Biochemist: The target is a helix-turn-helix domain-containing protein from Burkholderiaceae.

Target sequence: MPVVTAARALFAHNVRHHRTRLGVSQVALAHAAGLGRNVVPNIELRASNVRLDTVNRLAVALDIDPCILLAPPTERYSVGYSERALDEVVSLNLRTLRSRLGMSQEQTAVAAGLVRNYVYKIESRNVAAITLDTLDALASALQVECWQLLV

Starting minibinder: MSREERRHARNFQKIMRRAERFFDALERSGKVPNAEEKRRRVDAMLIRIRRRNPEASPEEIITRLGAAIIAAGIDLGGVDLDFSDIEFDD

Structural biologist: All the structures and binding effects we discuss are computed, not measured.

Biochemist: Does the D43P and I47L version of the binder improve on the start?

Structural biologist: No, predicted binding declines sharply. Binder D43 and I47, in helix 2, originally rest against target A32 and V24 respectively; the mutant cannot be placed reliably. Proline probably disrupts the helix, though I47L may contribute.

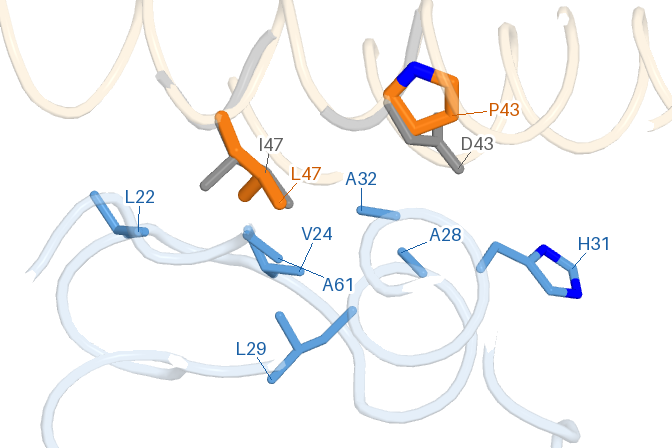
D43P and I47L near target V24, H31 and A32, with old side chains gray, new ones orange and target residues blue. Each close-up shows one of several predicted models, with close polar atoms joined by dashes; the text goes by what most predictions agree on, which may be fewer bonds.

Biochemist: Should R48H and R51N go into affinity maturation?

Structural biologist: No; they are predicted to undermine binding badly. Both helix 2 arginines touch target D63, and R51 also meets target L22 and I64. No dependable complex emerges without them, perhaps because the replacements lack their reach and charge.

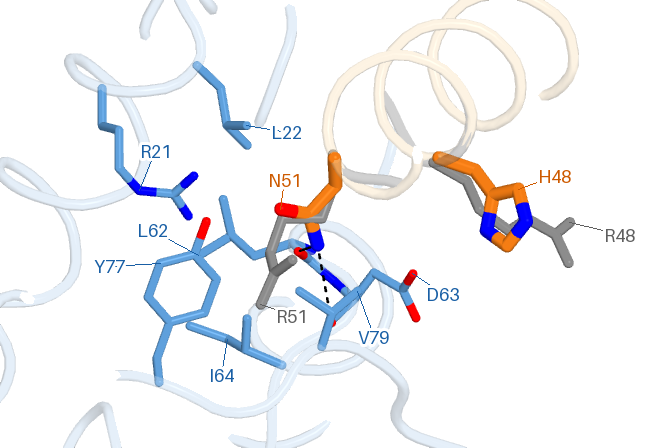
R48H and R51N near target L22, D63 and I64.

Biochemist: Say we engineer in E5Y and R52D. Gain, loss, or no real change?

Structural biologist: A large predicted loss, with no clear docking position. Binder E5, in helix 1, originally forms a salt bridge with target R21, as does binder R52, in helix 2, with target D63. Both charge pairs are removed, and the new aspartate may repel D63.

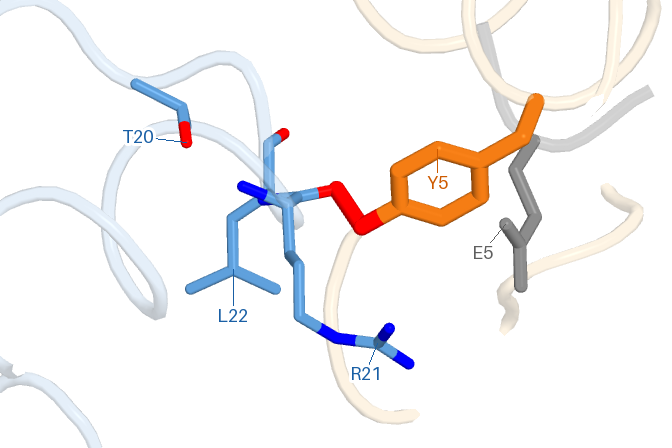
E5Y near target T20, R21 and L22.

Biochemist: Do Q13L and R52H damage the interface?

Structural biologist: Yes, modelled binding suffers greatly, and the binder's placement becomes uncertain. Its Q13, in helix 1, only grazes target G23, so I suspect the loss of R52's salt bridge to target D63, although the mutations aren't separated.

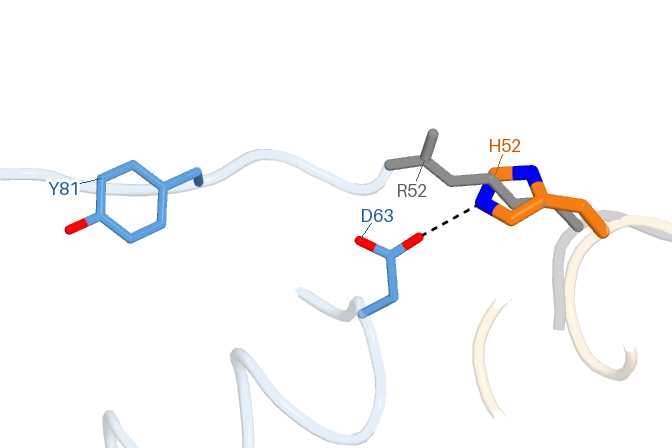
R52H near target D63 and Y81.

Biochemist: What would you expect A9V and R48K to do to binding?

Structural biologist: I'd expect them to strengthen it, and this becomes the working design. Like alanine, V9 in helix 1 just brushes target T20 through G23, while K48 touches target D63 less than arginine does. Binder Q13 settles against target G23, and binder M1 leaves target R21. These shifts don't clearly explain the gain.

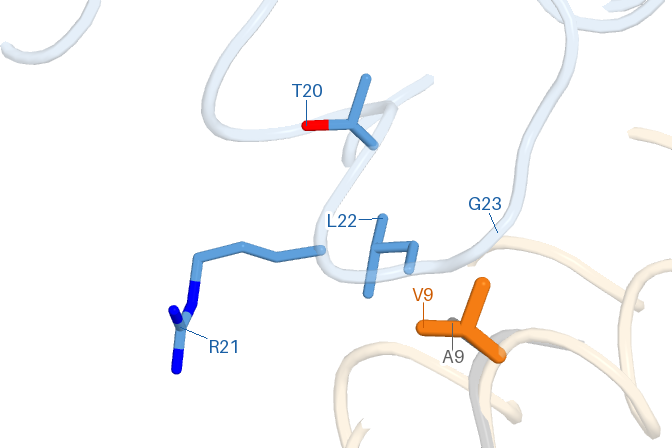
A9V near target T20, R21, L22 and G23.

Biochemist: Compared with that working design, do A44R and D80E improve binding?

Structural biologist: Yes, predicted binding improves, and both are kept. In helix 2, alanine hardly reaches target A32, whereas R44 lies against it and hydrogen-bonds to its backbone. Binder R40 and D43 also gain hydrogen bonds to target H31. Loop position 80 has no lasting target contact either way, making R44 the likelier, though unproven, cause.

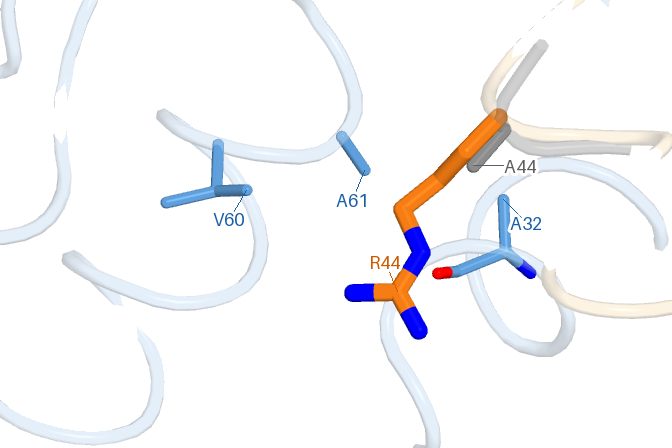
A44R near target A32, V60 and A61.

Biochemist: Should D43Y go into affinity maturation?

Structural biologist: Yes; it boosts predicted binding and joins the working design. Aspartate's hydrogen bond to target H31 gives way to a tyrosine lying across target A28, H31 and A32. Covering these alanines and the histidine ring plausibly outweighs losing both that bond and binder R40's bond to the H31 backbone.

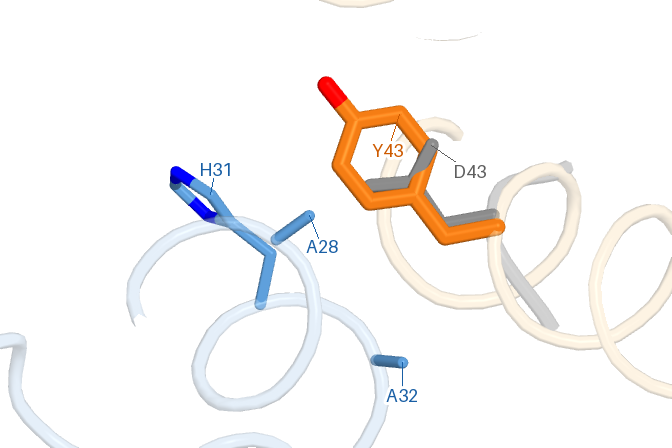
D43Y near target A28, H31 and A32.

Biochemist: Say we introduce R39A. Gain, loss, or no real change?

Structural biologist: A large computed loss. R39, in helix 2, leans on target H31, which alanine scarcely reaches. Binder Y43 also loses target A28, suggesting that the long side chain supports neighbouring packing. A new backbone hydrogen bond between binder E36 and target H31 apparently cannot compensate.

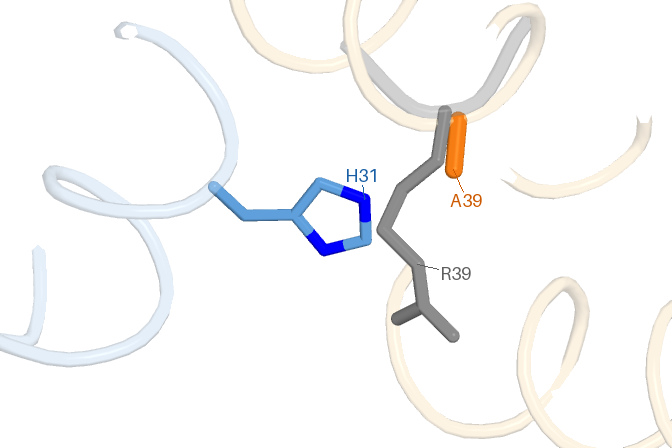
R39A near target H31.

Biochemist: Would R39E with R52K harm the interface?

Structural biologist: Yes, predicted binding suffers badly. E39 still touches target H31 and adds a hydrogen bond; K52 keeps the salt bridge to target D63 but loses target V79. Binder R51 gains bonds to D63 while giving up its hydrogen bonds to target L62 and Y77 and its contact with V79. That rearrangement or the charge reversal at 39 could be responsible.

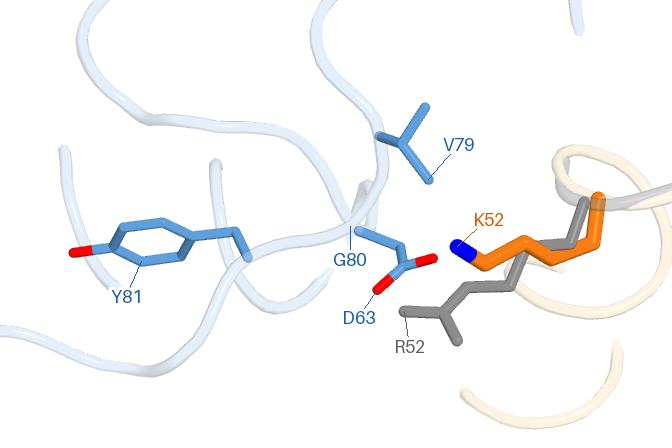
R52K near target D63, V79 and Y81.

Biochemist: What should R40E do to binding strength, if anything?

Structural biologist: Probably nothing, by the prediction, so the working design keeps R40. Glutamate at this helix 2 position preserves the packing against target H31 and A32 and adds G34. Positive charge seems dispensable here.

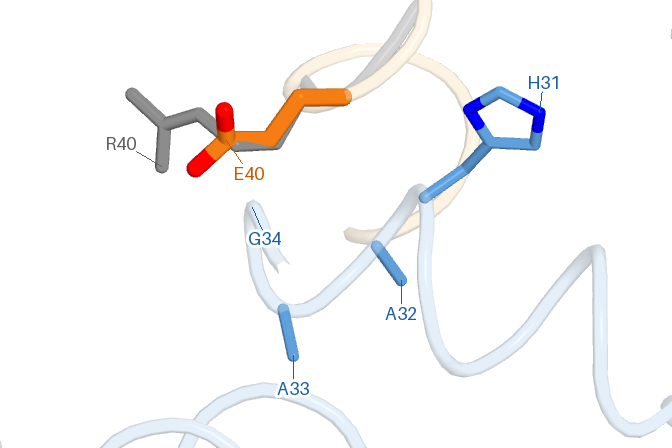
R40E near target H31, A32 and G34.

Biochemist: Does the Q13N and E20D version bind better than the working design?

Structural biologist: No, predicted binding declines. In helix 1, N13 trades packing against target G23 for a hydrogen bond to its backbone. D20 skims target S25 and A28, where E20 has no stable contact. The new bond may not repay the lost packing, but either shortening could matter.

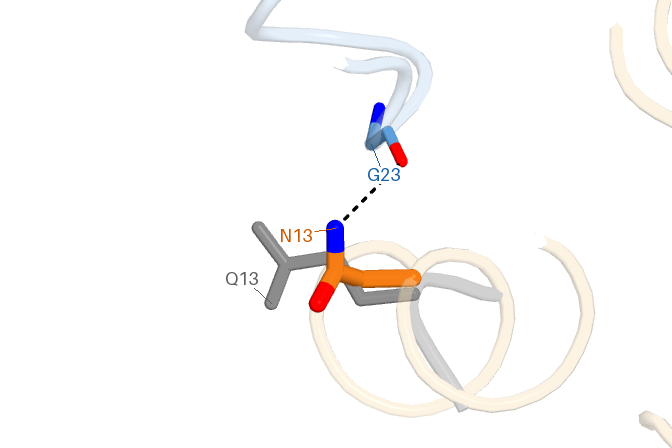
Q13N near target G23.

Biochemist: Do F12Q and R51P belong in affinity maturation?

Structural biologist: No; they severely undermine modelled binding, leaving no trustworthy bound arrangement. F12, in helix 1, normally covers target G23 and V24. R51 hydrogen-bonds to target H18, Y77 and the L62 backbone while contacting L22, D63, I64 and V79. Glutamine lacks the aromatic surface, and proline cannot supply that network and probably distorts helix 2.

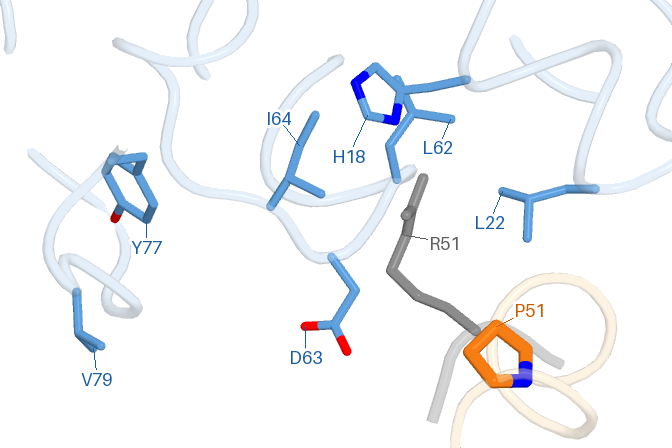
R51P near target H18, L62, D63 and Y77.

Biochemist: Suppose we combine R28A and R39A. Gain, loss, or neither?

Structural biologist: A large predicted loss. Binder position 28, in helix 1, makes no persistent target contact before or after. As with R39A alone, contact with target H31 fades and binder Y43 loses target A28, so that mutation could account for the result.

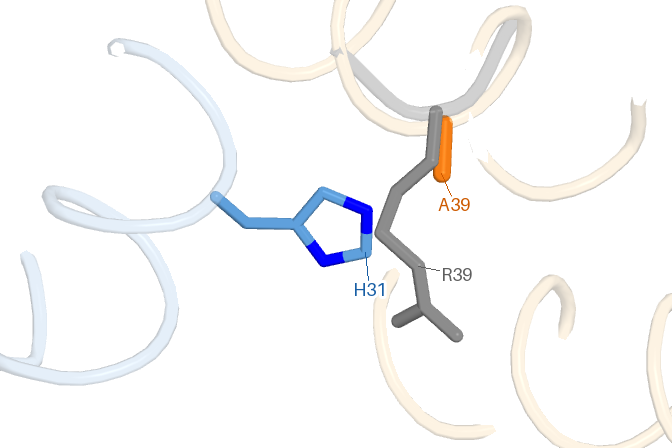
R39A beside target H31.

Biochemist: Do Y43H and R44Y damage the interface?

Structural biologist: Yes, computed binding suffers heavily. H43 still meets target A28, H31 and A32, but Y44 contacts target V60 and A61 instead of A32. Binder I47 loses target L62, and binder R51 its hydrogen bond to target Y77. The smaller ring at 43 or the bulky one at 44 may unsettle helix 2; this trial cannot tell which.

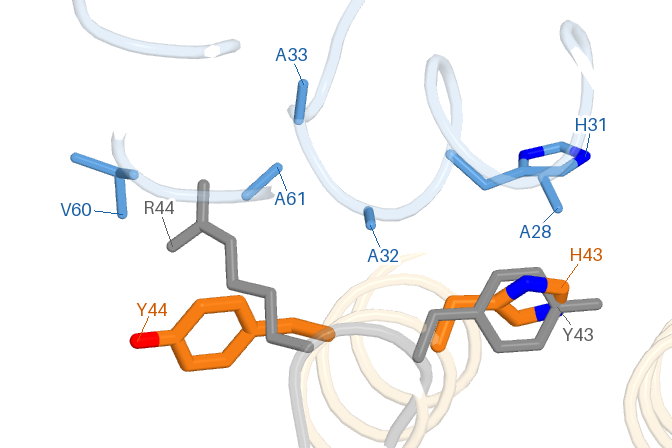
Y43H and R44Y near target A28, H31, A32, V60 and A61.

Biochemist: What would you expect from Y43A with K48Q?

Structural biologist: Much weaker predicted binding. Alanine retains only target A32, losing A28 and H31, and binder V9 and I47 lose target R21 and L62 respectively. Position 48 stays at the fringe of target D63. The missing ring is my main suspect, though lysine's charge may also count.

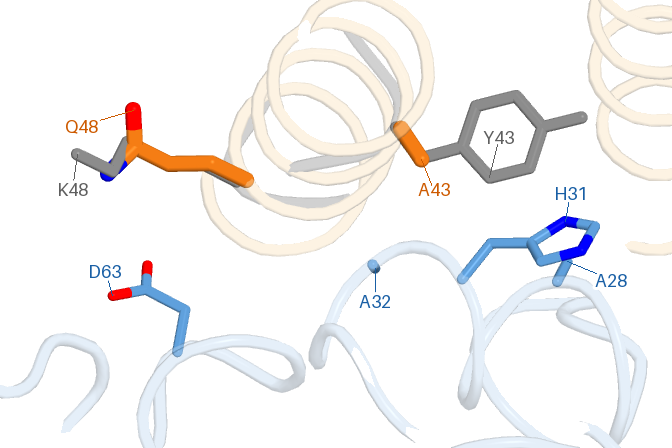
Y43A and K48Q near target A28, H31, A32 and D63.

Biochemist: Does V9H improve on the working design?

Structural biologist: No, predicted binding falls steeply. Valine now rests on target R21, whereas histidine touches target G23 and hydrogen-bonds to the T20 backbone. Since alanine and valine are both accommodated, this spot may suit a small nonpolar side chain.

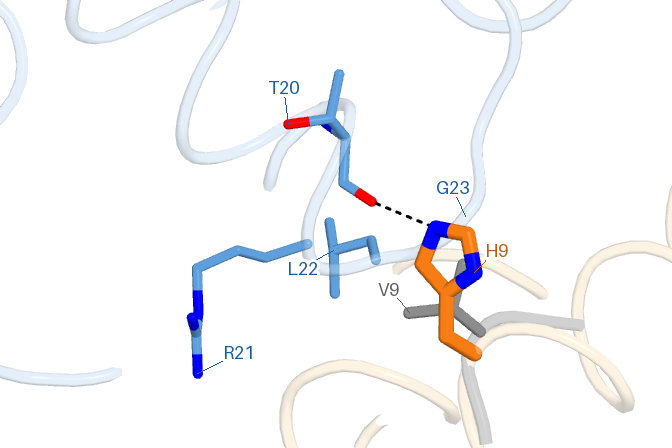
V9H near target T20, R21 and G23.

Biochemist: Which design comes out best overall?

Structural biologist: The one carrying A9V, D43Y, A44R, R48K and D80E. Its predicted binding is far better than the start's, and its interface is modelled with confidence.

Final sequence: MSREERRHVRNFQKIMRRAERFFDALERSGKVPNAEEKRRRVYRMLIKIRRRNPEASPEEIITRLGAAIIAAGIDLGGVELDFSDIEFDD

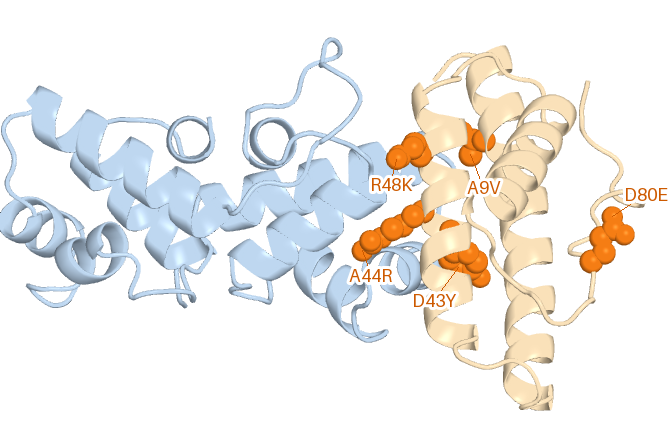
The whole final complex, with the target pale blue, the binder pale orange and side chains that differ from the start as orange spheres.

Biochemist: So what does this target want from a binder?

Structural biologist: The predictions favor a helix 2 that spans two patches. Against target A28, H31 and A32, they favor a broad aromatic at binder position 43 and a long arginine at 39, both supported by single mutations. R44 probably helps, while position 40 accepts either charge. Around target D63 and V79, they favor arginines at 51 and 52, though that evidence comes from paired mutations. Between the patches, binder I47 supplies nonpolar packing against target V24 and L62, and binder R50, never varied, hydrogen-bonds to the backbone of target R21 and L22.

On helix 1, the favored design sets acidic E5 and compact V9 against target R21, with aromatic F12 and polar Q13 over target G23. The predictions argue against prolines in helix 2, trimming 39 or 43 to alanine, removing the salt bridges, and assuming that a new hydrogen bond will repay lost packing.